The target was ferredoxin–NADP reductase from Oenococcus oeni, a flavoenzyme that transfers electrons between ferredoxin and NADP.

Target sequence: MDNEIFDIAIIGAGPAGLFAQFYAGLRELKTALIEATPRIGGQITALYPEKTILDVAGFLGISGRDLVNELKLQTDLVDSKTFLNSEVTNLKKIASHFEIEINHHASFLAKSVIIASGNGSFSPRKIDVPGSSEAEQSGMLTYLLPGLSEVADKDFAVVGGGNTAVDYAVELIDHDCHVSLIHRRDNFRAMESSVTKLKNSRRTNFLTPMKITGLSPKKEKLEIELQSVPDGAVKRVSVDRLIGGFGFTASSRTINQWEEFPEQFNQGFLTNEAQMTSIAGIFAIGDASIYPGKSDLIATAFGEAPTAINQAVNYFDPDRGGPQHSTSLNKKEVFKHDRIKSRYNS

The starting design was an 81-residue minibinder: SEKVTITIEGDSPDALEEALYEILDRALDLGGEVYIEWEGNELEIEVEGLPKEALERIKELAEKIARETGVKVKIRIKEEK

This is the structural model for those sequences.
């Protein structure tokens, strides 16, 4: 990160940012996709992963989760980098580049910037009990799923009672983990099919009604102190990781502290027809952008992303030329994907 | 400082999404902090970091949305110690 110069930094990994990352890859650009939260998908995966979306062209109805999965598959076809848990805390012009500050300390350079972060940022709601800061610093307490290729047979605890916690638990048992699901009530306010799946799994241990009263990271395991809600009885369990699933906080406060802060109207950045903001080389797409006649739709953002990418290229490399009539792909990389290969080898 | 907890429920996912975005937009515009959790078929929205008058405006918006869209709204005010 620290010694790399990207062609484009894309801030926000919702549908608009994901598609922009893919399209930039089709232009063979070096991109960084930067997401403040632990996962891609933006508001869709945070709030409405199971909602059927009817107005995305090419899909006769698609869930928010499935849409994000398809966009992820697209980004996997291209050479790009994604930085999760990475809040852009400052944006500064340095000579012909932009310096993007991450989490108040790390930084890297980009020739142009696309803001795709919607009207604000979403951050996980955090647990606050004795030892929680130490547990988080150790990496044993998180608010996101880990890389799932390494988790089989590990012991997880997940805490929460809504869809976030239940979805985390389902994903973990699907990857052969053991999951202690902790909630202060016996009933979960989550999708009934998911709760039923957890109740039918021998890999799930329900620790309800209980609340966490303390955390103690040990050398290899996290010790969780629990208290029974009805009678106050204390129980201790030991796990490899604890994941908090308490939903999300939304805030706009960080963006307005940037040194390069484009003009806004309401909560959107004013853009022209090139998707360029009031600052040359900084573009906005999706819900982050506003202009006369704007519709805040995923379909609109998908059209804005190629415009912003192509205009960013015109900004930092005008001699490169525009996109060709057909997509400029590395055909070997694209045609290696099984779904694409089967369509052409029929 | 006080917080408002708004729980909205309805049979229409589109109406719930519209309600969420209107409440979120107003709360963030006023400078508030918003916590959001989807709990089954209910959407729980907590707004804090605002003076009492601004929280009352958020409550009034939620009640207006309920009248216009038919979603059920439950509103609680919790005082933080």
């Amino acid at each position: 990160m620290d010694n790399e110069i990207f062609d484009i930094a894309i801030i926000g990994a919702g549908p608009a940012g994901l598609f922009a990352q893919f399209y930039a890859g089709l232009r063979e650009l070096k991109t960084a996709l930067i997401e403040a939260t632990p996962r891609i998908g933006g508001q869709i995966t945070a709030l409405y992963p199971e909602k059927t979306i009817l107005d995305v062209a090419g899909f006769l109805g698609i869930s928010g989760r499935d849409l994000v999965n398809e966009l992820k598959l697209q980004t996997d076809l291209v050479d790009s980098k994604t930085f999760l848990n990475s809040e852009v805390t400052n944006l500064k012009k340095i000579a012909s580049h932009f310096e993007i500050e991450i989490n108040h300390h790390a930084s890297f350079l980009a020739k142009s910037v696309i803001i795709a972060s919607g009207n604000g940022s979403f951050s996980p709601r955090k647990i606050d009990v004795p030892g929680s800061s130490e547990a988080e610093q150790s990496g044993m307490l998180t608010y996101l799923l880990p890389g799932l290729s390494e988790v089989a047979d590990k012991d997880f605890a997940v805490v929460g009672g809504g869809n976030t916690a239940v979805d985390y638990a389902v994903e973990l048992i699907d990857h052969d983990c053991h999951v202690s699901l902790i909630h202060r009530r016996d009933n979960f306010r989550a999708m009934e099919s998911s709760v039923t799946k957890l109740k039918n799994s021998r890999r799930t241990n329900f620790l309800t009604p209980m609340k966490i009263t303390g955390l103690s990271p040990k050398k290899e395991k996290l010790e969780i102190e629990l208290q029974s809600v009805p009678d106050g009885a204390v129980k201790r369990v030991s796990v490899d990781r604890l994941i908090g699933g308490f939903g999300f906080t939304a805030s706009s406060r960080t963006i307005n502290q940037w040194e390069e802060f484009p003009e806004q109207f309401n909560q959107g950045f004013l853009t022209n027809e090139a998707q360029m903001t009031s600052i040359a080389g900084i573009f906005a797409i999706g819900d982050a952008s506003i202009y006369p006649g704007k519709s805040d739709l995923i379909a609109t953002a998908f059209g804005e992303a190629p415009t912003a990418i192509n205009q960013a290229v015109n900004y930092f490399d005008p001699d490169r030329g525009g996109p060709q009539h057909s997509t400029s792909l590395n055909k070997k990389e694209v045609f290696k994907h099984d779904r694409i290969k089967s369509r052409y080898n029929s | 400082s006080e917080k408002v907890t708004i729980t909205i429920e309805g049979d229409s996912p589109d109406a719930l999404e519209e309600a969420l975005y209107e409440i979120l937009d107003r709360a963030l515009d006023l400078g508030g902090e918003v916590y959001i959790e989807w709990e089954g078929n209910e959407l729980e929205i907590e707004v804090e970091g605002l003076p009492k008058e601004a929280l009352e405006r958020i409550k009034e918006l939620a009640e207006k949305i309920a009248r216009e869209t038919g979603v059920k709204v439950k509103i609680r005010i919790k005082e933080e110690k």

The site on the target comprised the mostly loop segment Leu47–Thr52, the stretch Gly245–Ser252 with its short strand, Gly162–Thr164, and loops bearing Arg125 and Arg189–Met191. All structures here were computed models, and all outcomes were predictions drawn from them, not measurements. Each trial made replacements in the parent sequence, the best binder up to that point.

## Trial 1: Asp29Tyr

Asp29Tyr, in the binder's first helix, was as poor by the score as the starting design. Neither had a reliable placement on the target, so there were no contacts to interpret, and the replacement was dropped.

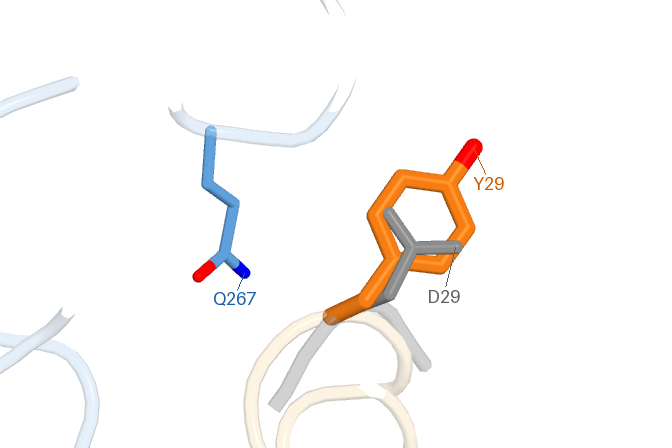
Asp29Tyr near target Gln267, with the old side chain gray, the new one orange and the target blue. Each close-up shows one of several predicted models, with close polar atoms joined by dashes; the discussion ignores those that don't recur across predictions.

## Trial 2: Trp38Phe

With Trp38Phe, in the second strand, the design was superior by the score and became the parent sequence. The smaller aromatic ring may have been easier to accommodate, but the binder's placement remained too uncertain for contacts to explain the gain.

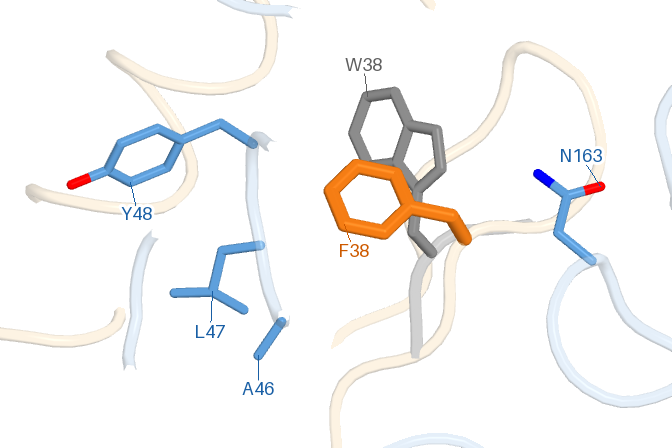
Trp38Phe with target Ala46, Leu47, Tyr48 and Asn163.

## Trial 3: Asp14Glu

The Asp14Glu variant, altered in the first helix, was predicted to bind far more tightly and was carried forward. The binder now had a credible placement, in which Glu14 lay against target Glu50 and hydrogen-bonded to the backbone and side chain of target Thr52. Glutamate keeps aspartate's charge but is one methylene longer, so the extra reach probably mattered.

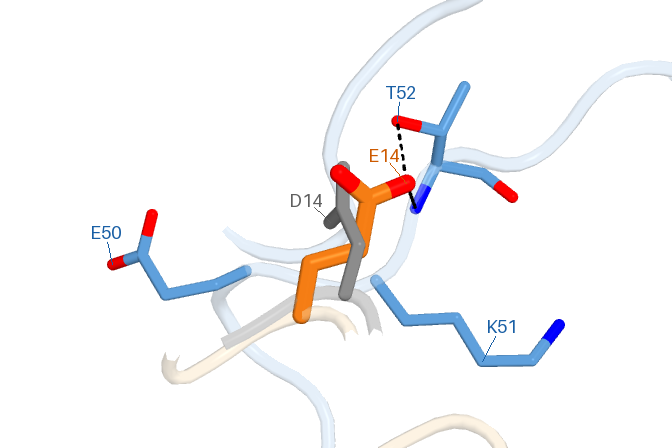
Asp14Glu with target Glu50, Lys51 and Thr52, the old binder superimposed on the new pose.

## Trial 4: Asp25Arg + Asp29Tyr

Asp25Arg + Asp29Tyr left predicted binding about the same and was not kept. Neither first-helix aspartate had made a consistent target contact. Arg25 hydrogen-bonded to target Asn119 and the Asn266 backbone, and both new residues touched target Gln267. Binder Pro13 and Glu17 lost some contacts with the Leu47–Thr52 segment, possibly offsetting these additions.

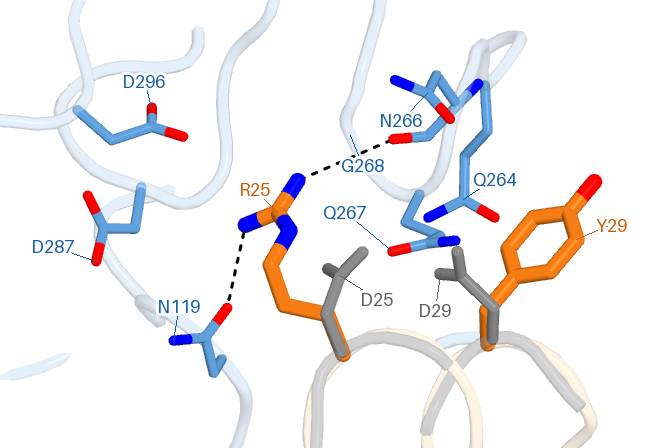
Asp25Arg + Asp29Tyr near target Asn119, Asn266, Gln267 and Asp296, the old binder superimposed on the new pose.

## Trial 5: Tyr21Arg + Ile36Phe

By the score, Tyr21Arg + Ile36Phe was level with the parent sequence, which stayed in place. In the first helix, Tyr21 had rested against target Tyr48 and Lys51, whereas Arg21 found no lasting partner. In the second strand, Phe36 kept isoleucine's contact with target Leu47 and backbone hydrogen bond to Phe248, and added packing against Phe122 and Phe248. Gain and loss may have cancelled.

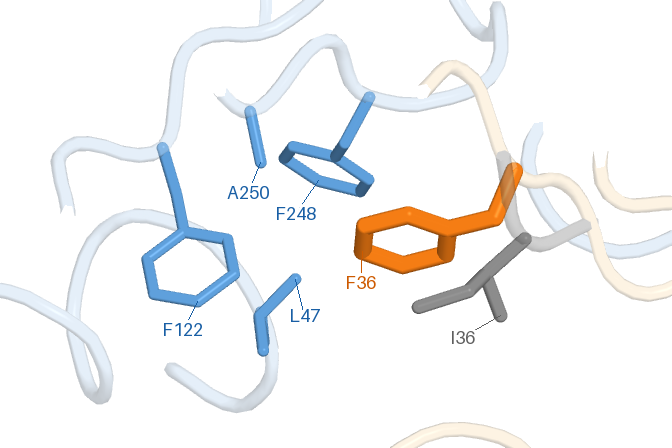
Ile36Phe with target Leu47, Phe122, Phe248 and Ala250.

## Trial 6: Tyr21Arg + Asp25Trp + Ile36Phe

Tyr21Arg + Asp25Trp + Ile36Phe was expected to give a slightly weaker binder and was set aside. Arg21 and Phe36 behaved as before, while Trp25 lay against target Asn119 and hydrogen-bonded through its backbone to Gln267. Again, contacts outside the main site came with no net benefit.

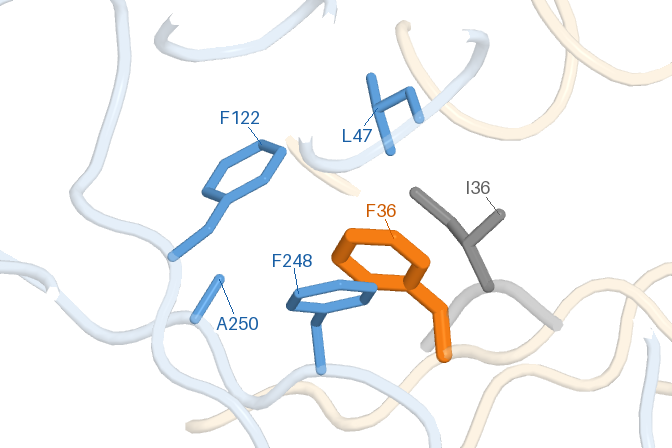
Ile36Phe beside target Leu47, Phe122, Phe248 and Ala250.

## Trial 7: Asp29Tyr

Retried alone in the current parent sequence, Asp29Tyr made no real difference to predicted binding and was not retained. Neither side chain engaged the target consistently. Elsewhere, binder Glu33 gained a hydrogen bond to target Ser251, while binder Glu39 lost its salt bridge to target Arg189.

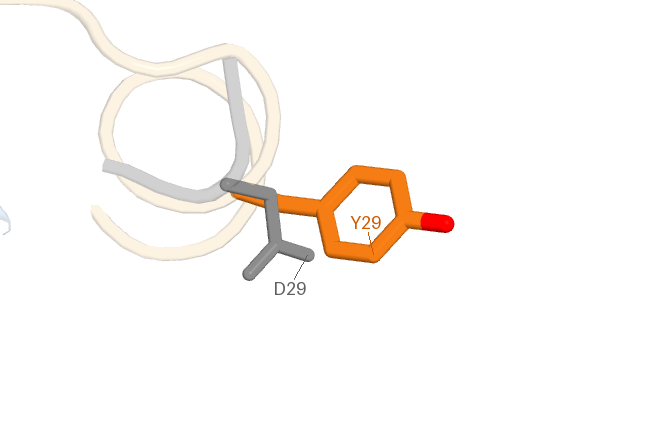
Asp29Tyr, with no target residue near enough to draw.

## Trial 8: Asp25Phe + Leu28Val + Ile36Phe

The design with Asp25Phe + Leu28Val + Ile36Phe was far inferior by the score and was discarded. It no longer had a dependable placement. Leu28, in the first helix, had nestled against target Ala250, Ser251 and Ser252, and valine is both shorter and less suited to helices. Since Phe36 and an aromatic residue at position 25 had earlier been largely tolerated, Leu28Val was the likeliest cause, although it was not tested alone.

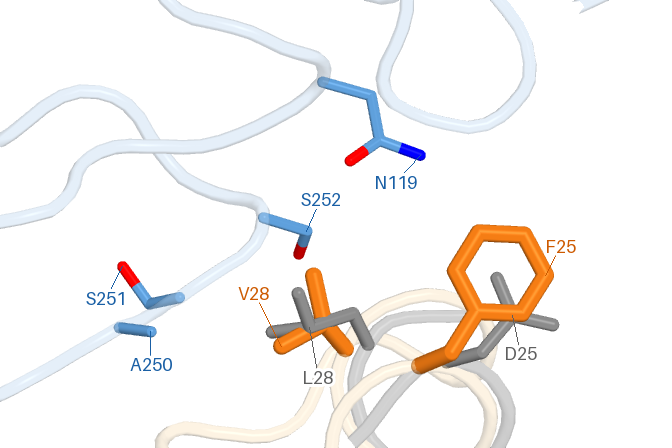
Leu28Val + Asp25Phe with target Asn119, Ala250, Ser251 and Ser252.

## Trial 9: Asp25Arg + Glu44Tyr + Thr69Leu

Asp25Arg + Glu44Tyr + Thr69Leu was expected to give a stronger binder, and all three replacements entered the parent sequence. They lay in the first helix, third strand and second helix, respectively. None of these positions held a persistent target contact before or after, so contacts did not explain the result. An effect on the binder's own fold was possible, but no single replacement could be credited.

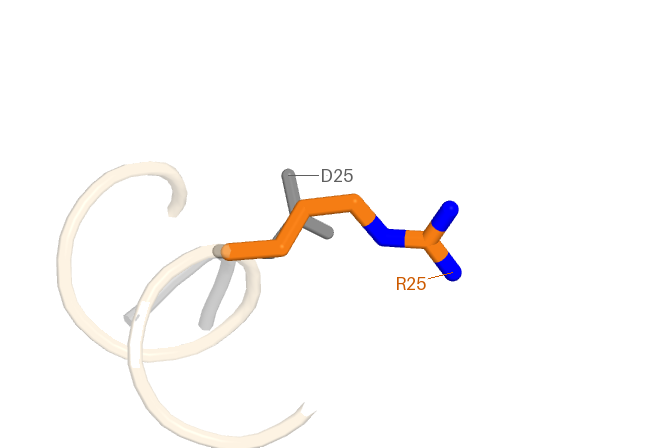
Asp25Arg, with no target residue close enough to show.

## Trial 10: Asp29Tyr + Lys59Ala

Predicted binding was essentially unchanged by Asp29Tyr + Lys59Ala, and neither was kept. Unlike the aspartate, Tyr29 reached target Gln264 and Gln267, while position 59, in the second helix, stayed out of the interface. Binder Glu14 lost its hydrogen bond to target Thr52, perhaps balancing the added packing.

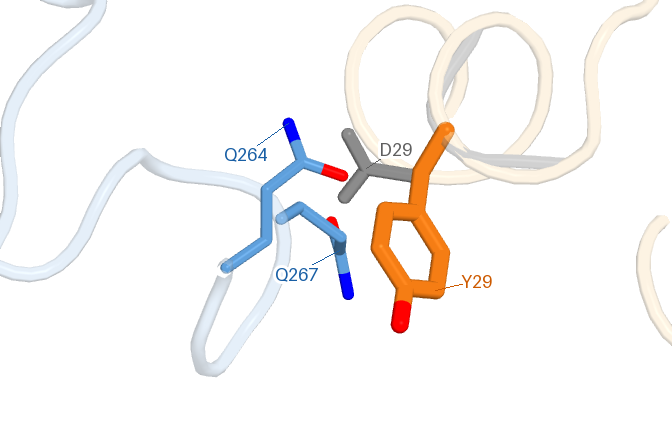
Asp29Tyr with target Gln264 and Gln267, the old binder superimposed on the new pose.

## Trial 11: Tyr21Trp + Ile36Trp + Lys59Ala

The Tyr21Trp + Ile36Trp + Lys59Ala variant was predicted to bind about as tightly as the parent sequence and did not replace it. Trp21 retained contact with target Tyr48 but exchanged Lys51 for Ile44. Trp36 gave up target Leu47, spread over Phe122 and Phe248–Ala250, and hydrogen-bonded to Tyr48. Ala59 remained uninvolved. The larger rings may have been offset by contacts lost at binder Pro13, Glu14 and Glu17.

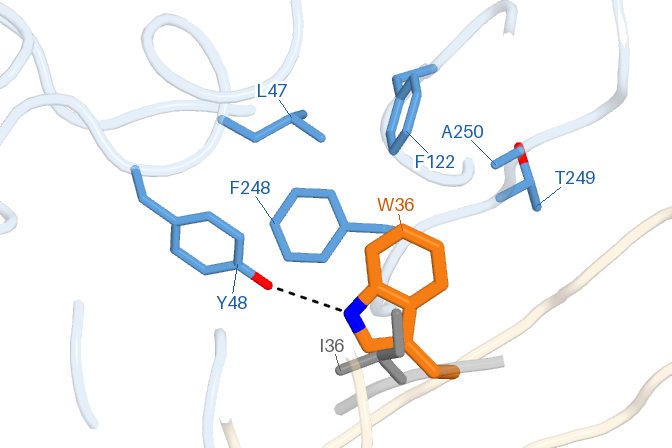
Ile36Trp with target Leu47, Tyr48, Phe122 and Phe248–Ala250.

## Trial 12: Tyr35Trp + Phe38Gln

With Tyr35Trp + Phe38Gln, both in the second strand, the design was predicted to bind more weakly and was dropped. Trp35 still met target Arg125 and hydrogen-bonded to the Phe246 backbone, but traded packing against Phe246 and Gly247 for Thr249. Polar Gln38 kept the backbone bond to target Asn163 but lacked phenylalanine's packing against Leu47 and Asn163. Binder Glu37 and Gly40 also lost hydrogen bonds to the target. Either replacement could have been responsible.

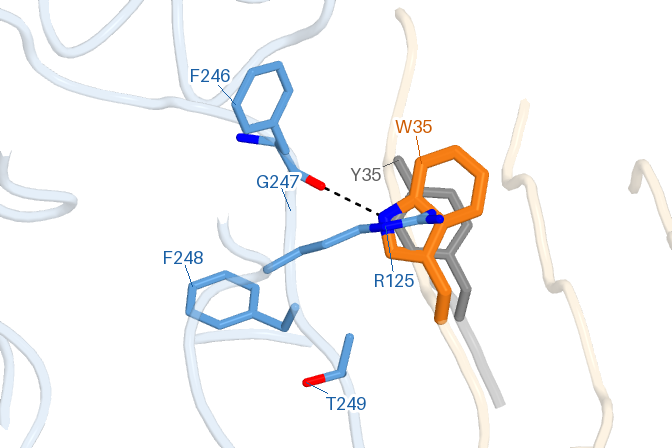
Tyr35Trp with target Arg125 and Phe246–Thr249.

## Trial 13: Tyr21Trp + Asp29Tyr + Ile36Trp

Tyr21Trp + Asp29Tyr + Ile36Trp was comparable by the score, leaving the parent sequence unchanged. Trp21 kept only target Tyr48, Tyr29 gained contacts with target Asn119, Asn266, Gln267 and Asp296, and Trp36 again packed broadly and hydrogen-bonded to target Tyr48. Binder Pro13, Glu14 and Glu17 once more lost contacts, suggesting a shifted interface with no net gain.

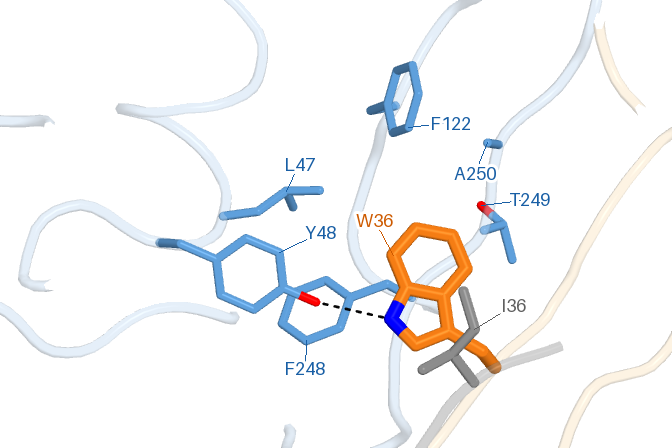
Ile36Trp among target Leu47, Tyr48, Phe122 and Phe248–Ala250.

## Trial 14: Ile36Trp + Leu50Val

A weaker binder was expected from Ile36Trp + Leu50Val, and the pair was not adopted. Trp36 added packing against target Phe122 and Phe248–Ala250, this time without the Tyr48 hydrogen bond. Binder Glu14 lost its bond to target Thr52 and sat near the like charge of target Glu50. Position 50 of the binder, in a loop, had no regular target contact with either side chain. Charge repulsion or poorer packing within the binder may have contributed.

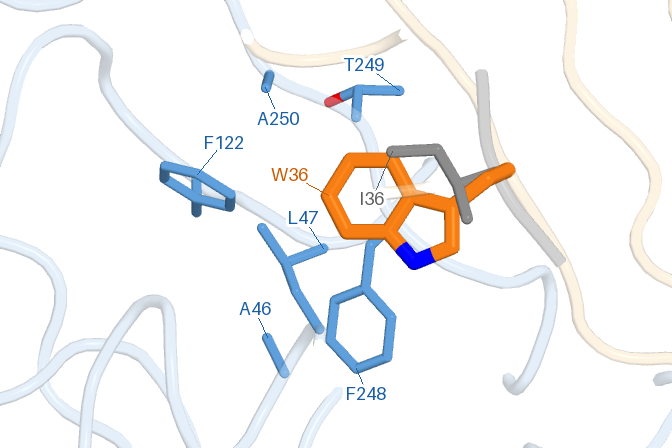
Ile36Trp with target Ala46, Leu47, Phe122 and Phe248–Ala250.

## The final design and what the target favored

The best design came from trial 9 and carried Asp14Glu + Asp25Arg + Trp38Phe + Glu44Tyr + Thr69Leu. It was predicted to bind far more tightly than the start, with moderate confidence in its modelled interface.

Final sequence: SEKVTITIEGDSPEALEEALYEILRRALDLGGEVYIEFEGNELYIEVEGLPKEALERIKELAEKIARELGVKVKIRIKEEK

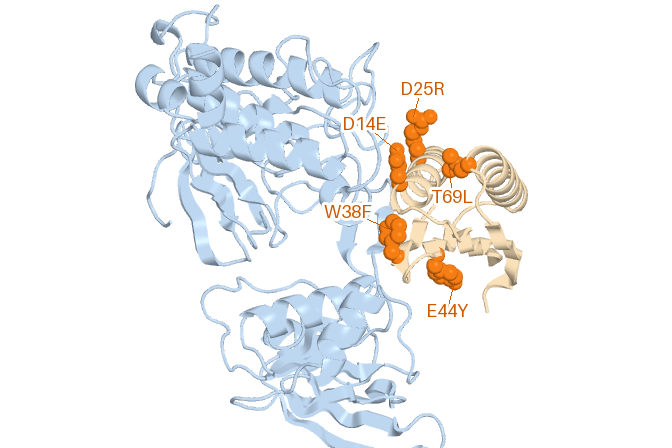
The final complex, with the target pale blue, the binder pale orange and side chains differing from the start as orange spheres.

The predictions favored a binder that engaged the target with a helix and a strand. On the helix, glutamate was preferred to aspartate at position 14, where it reached target Thr52. Binder Glu17, Leu20 and Tyr21 covered target Leu47–Lys51, Glu18 paired with target Lys51, and Leu28 fitted against target Ala250 and Ser251.

On the strand, binder Val34, Ile36 and Phe38 made backbone hydrogen bonds to target Ala250, Phe248 and Asn163, respectively. The favored side chains were tyrosine at 35, a hydrophobic residue at 36, where isoleucine sufficed, and phenylalanine at 38. Acidic binder residues met the target's arginines, Glu39 and Glu42 pairing with Arg189 and Glu46 with Arg125.

The models gave no net reward to designs with extra bulk at binder positions 21, 29 or 36, whose new contacts usually came with losses along the Leu47–Thr52 segment. They disfavored the combinations that shortened binder Leu28 or Leu50 to valine, or that paired tryptophan at 35 with glutamine at 38.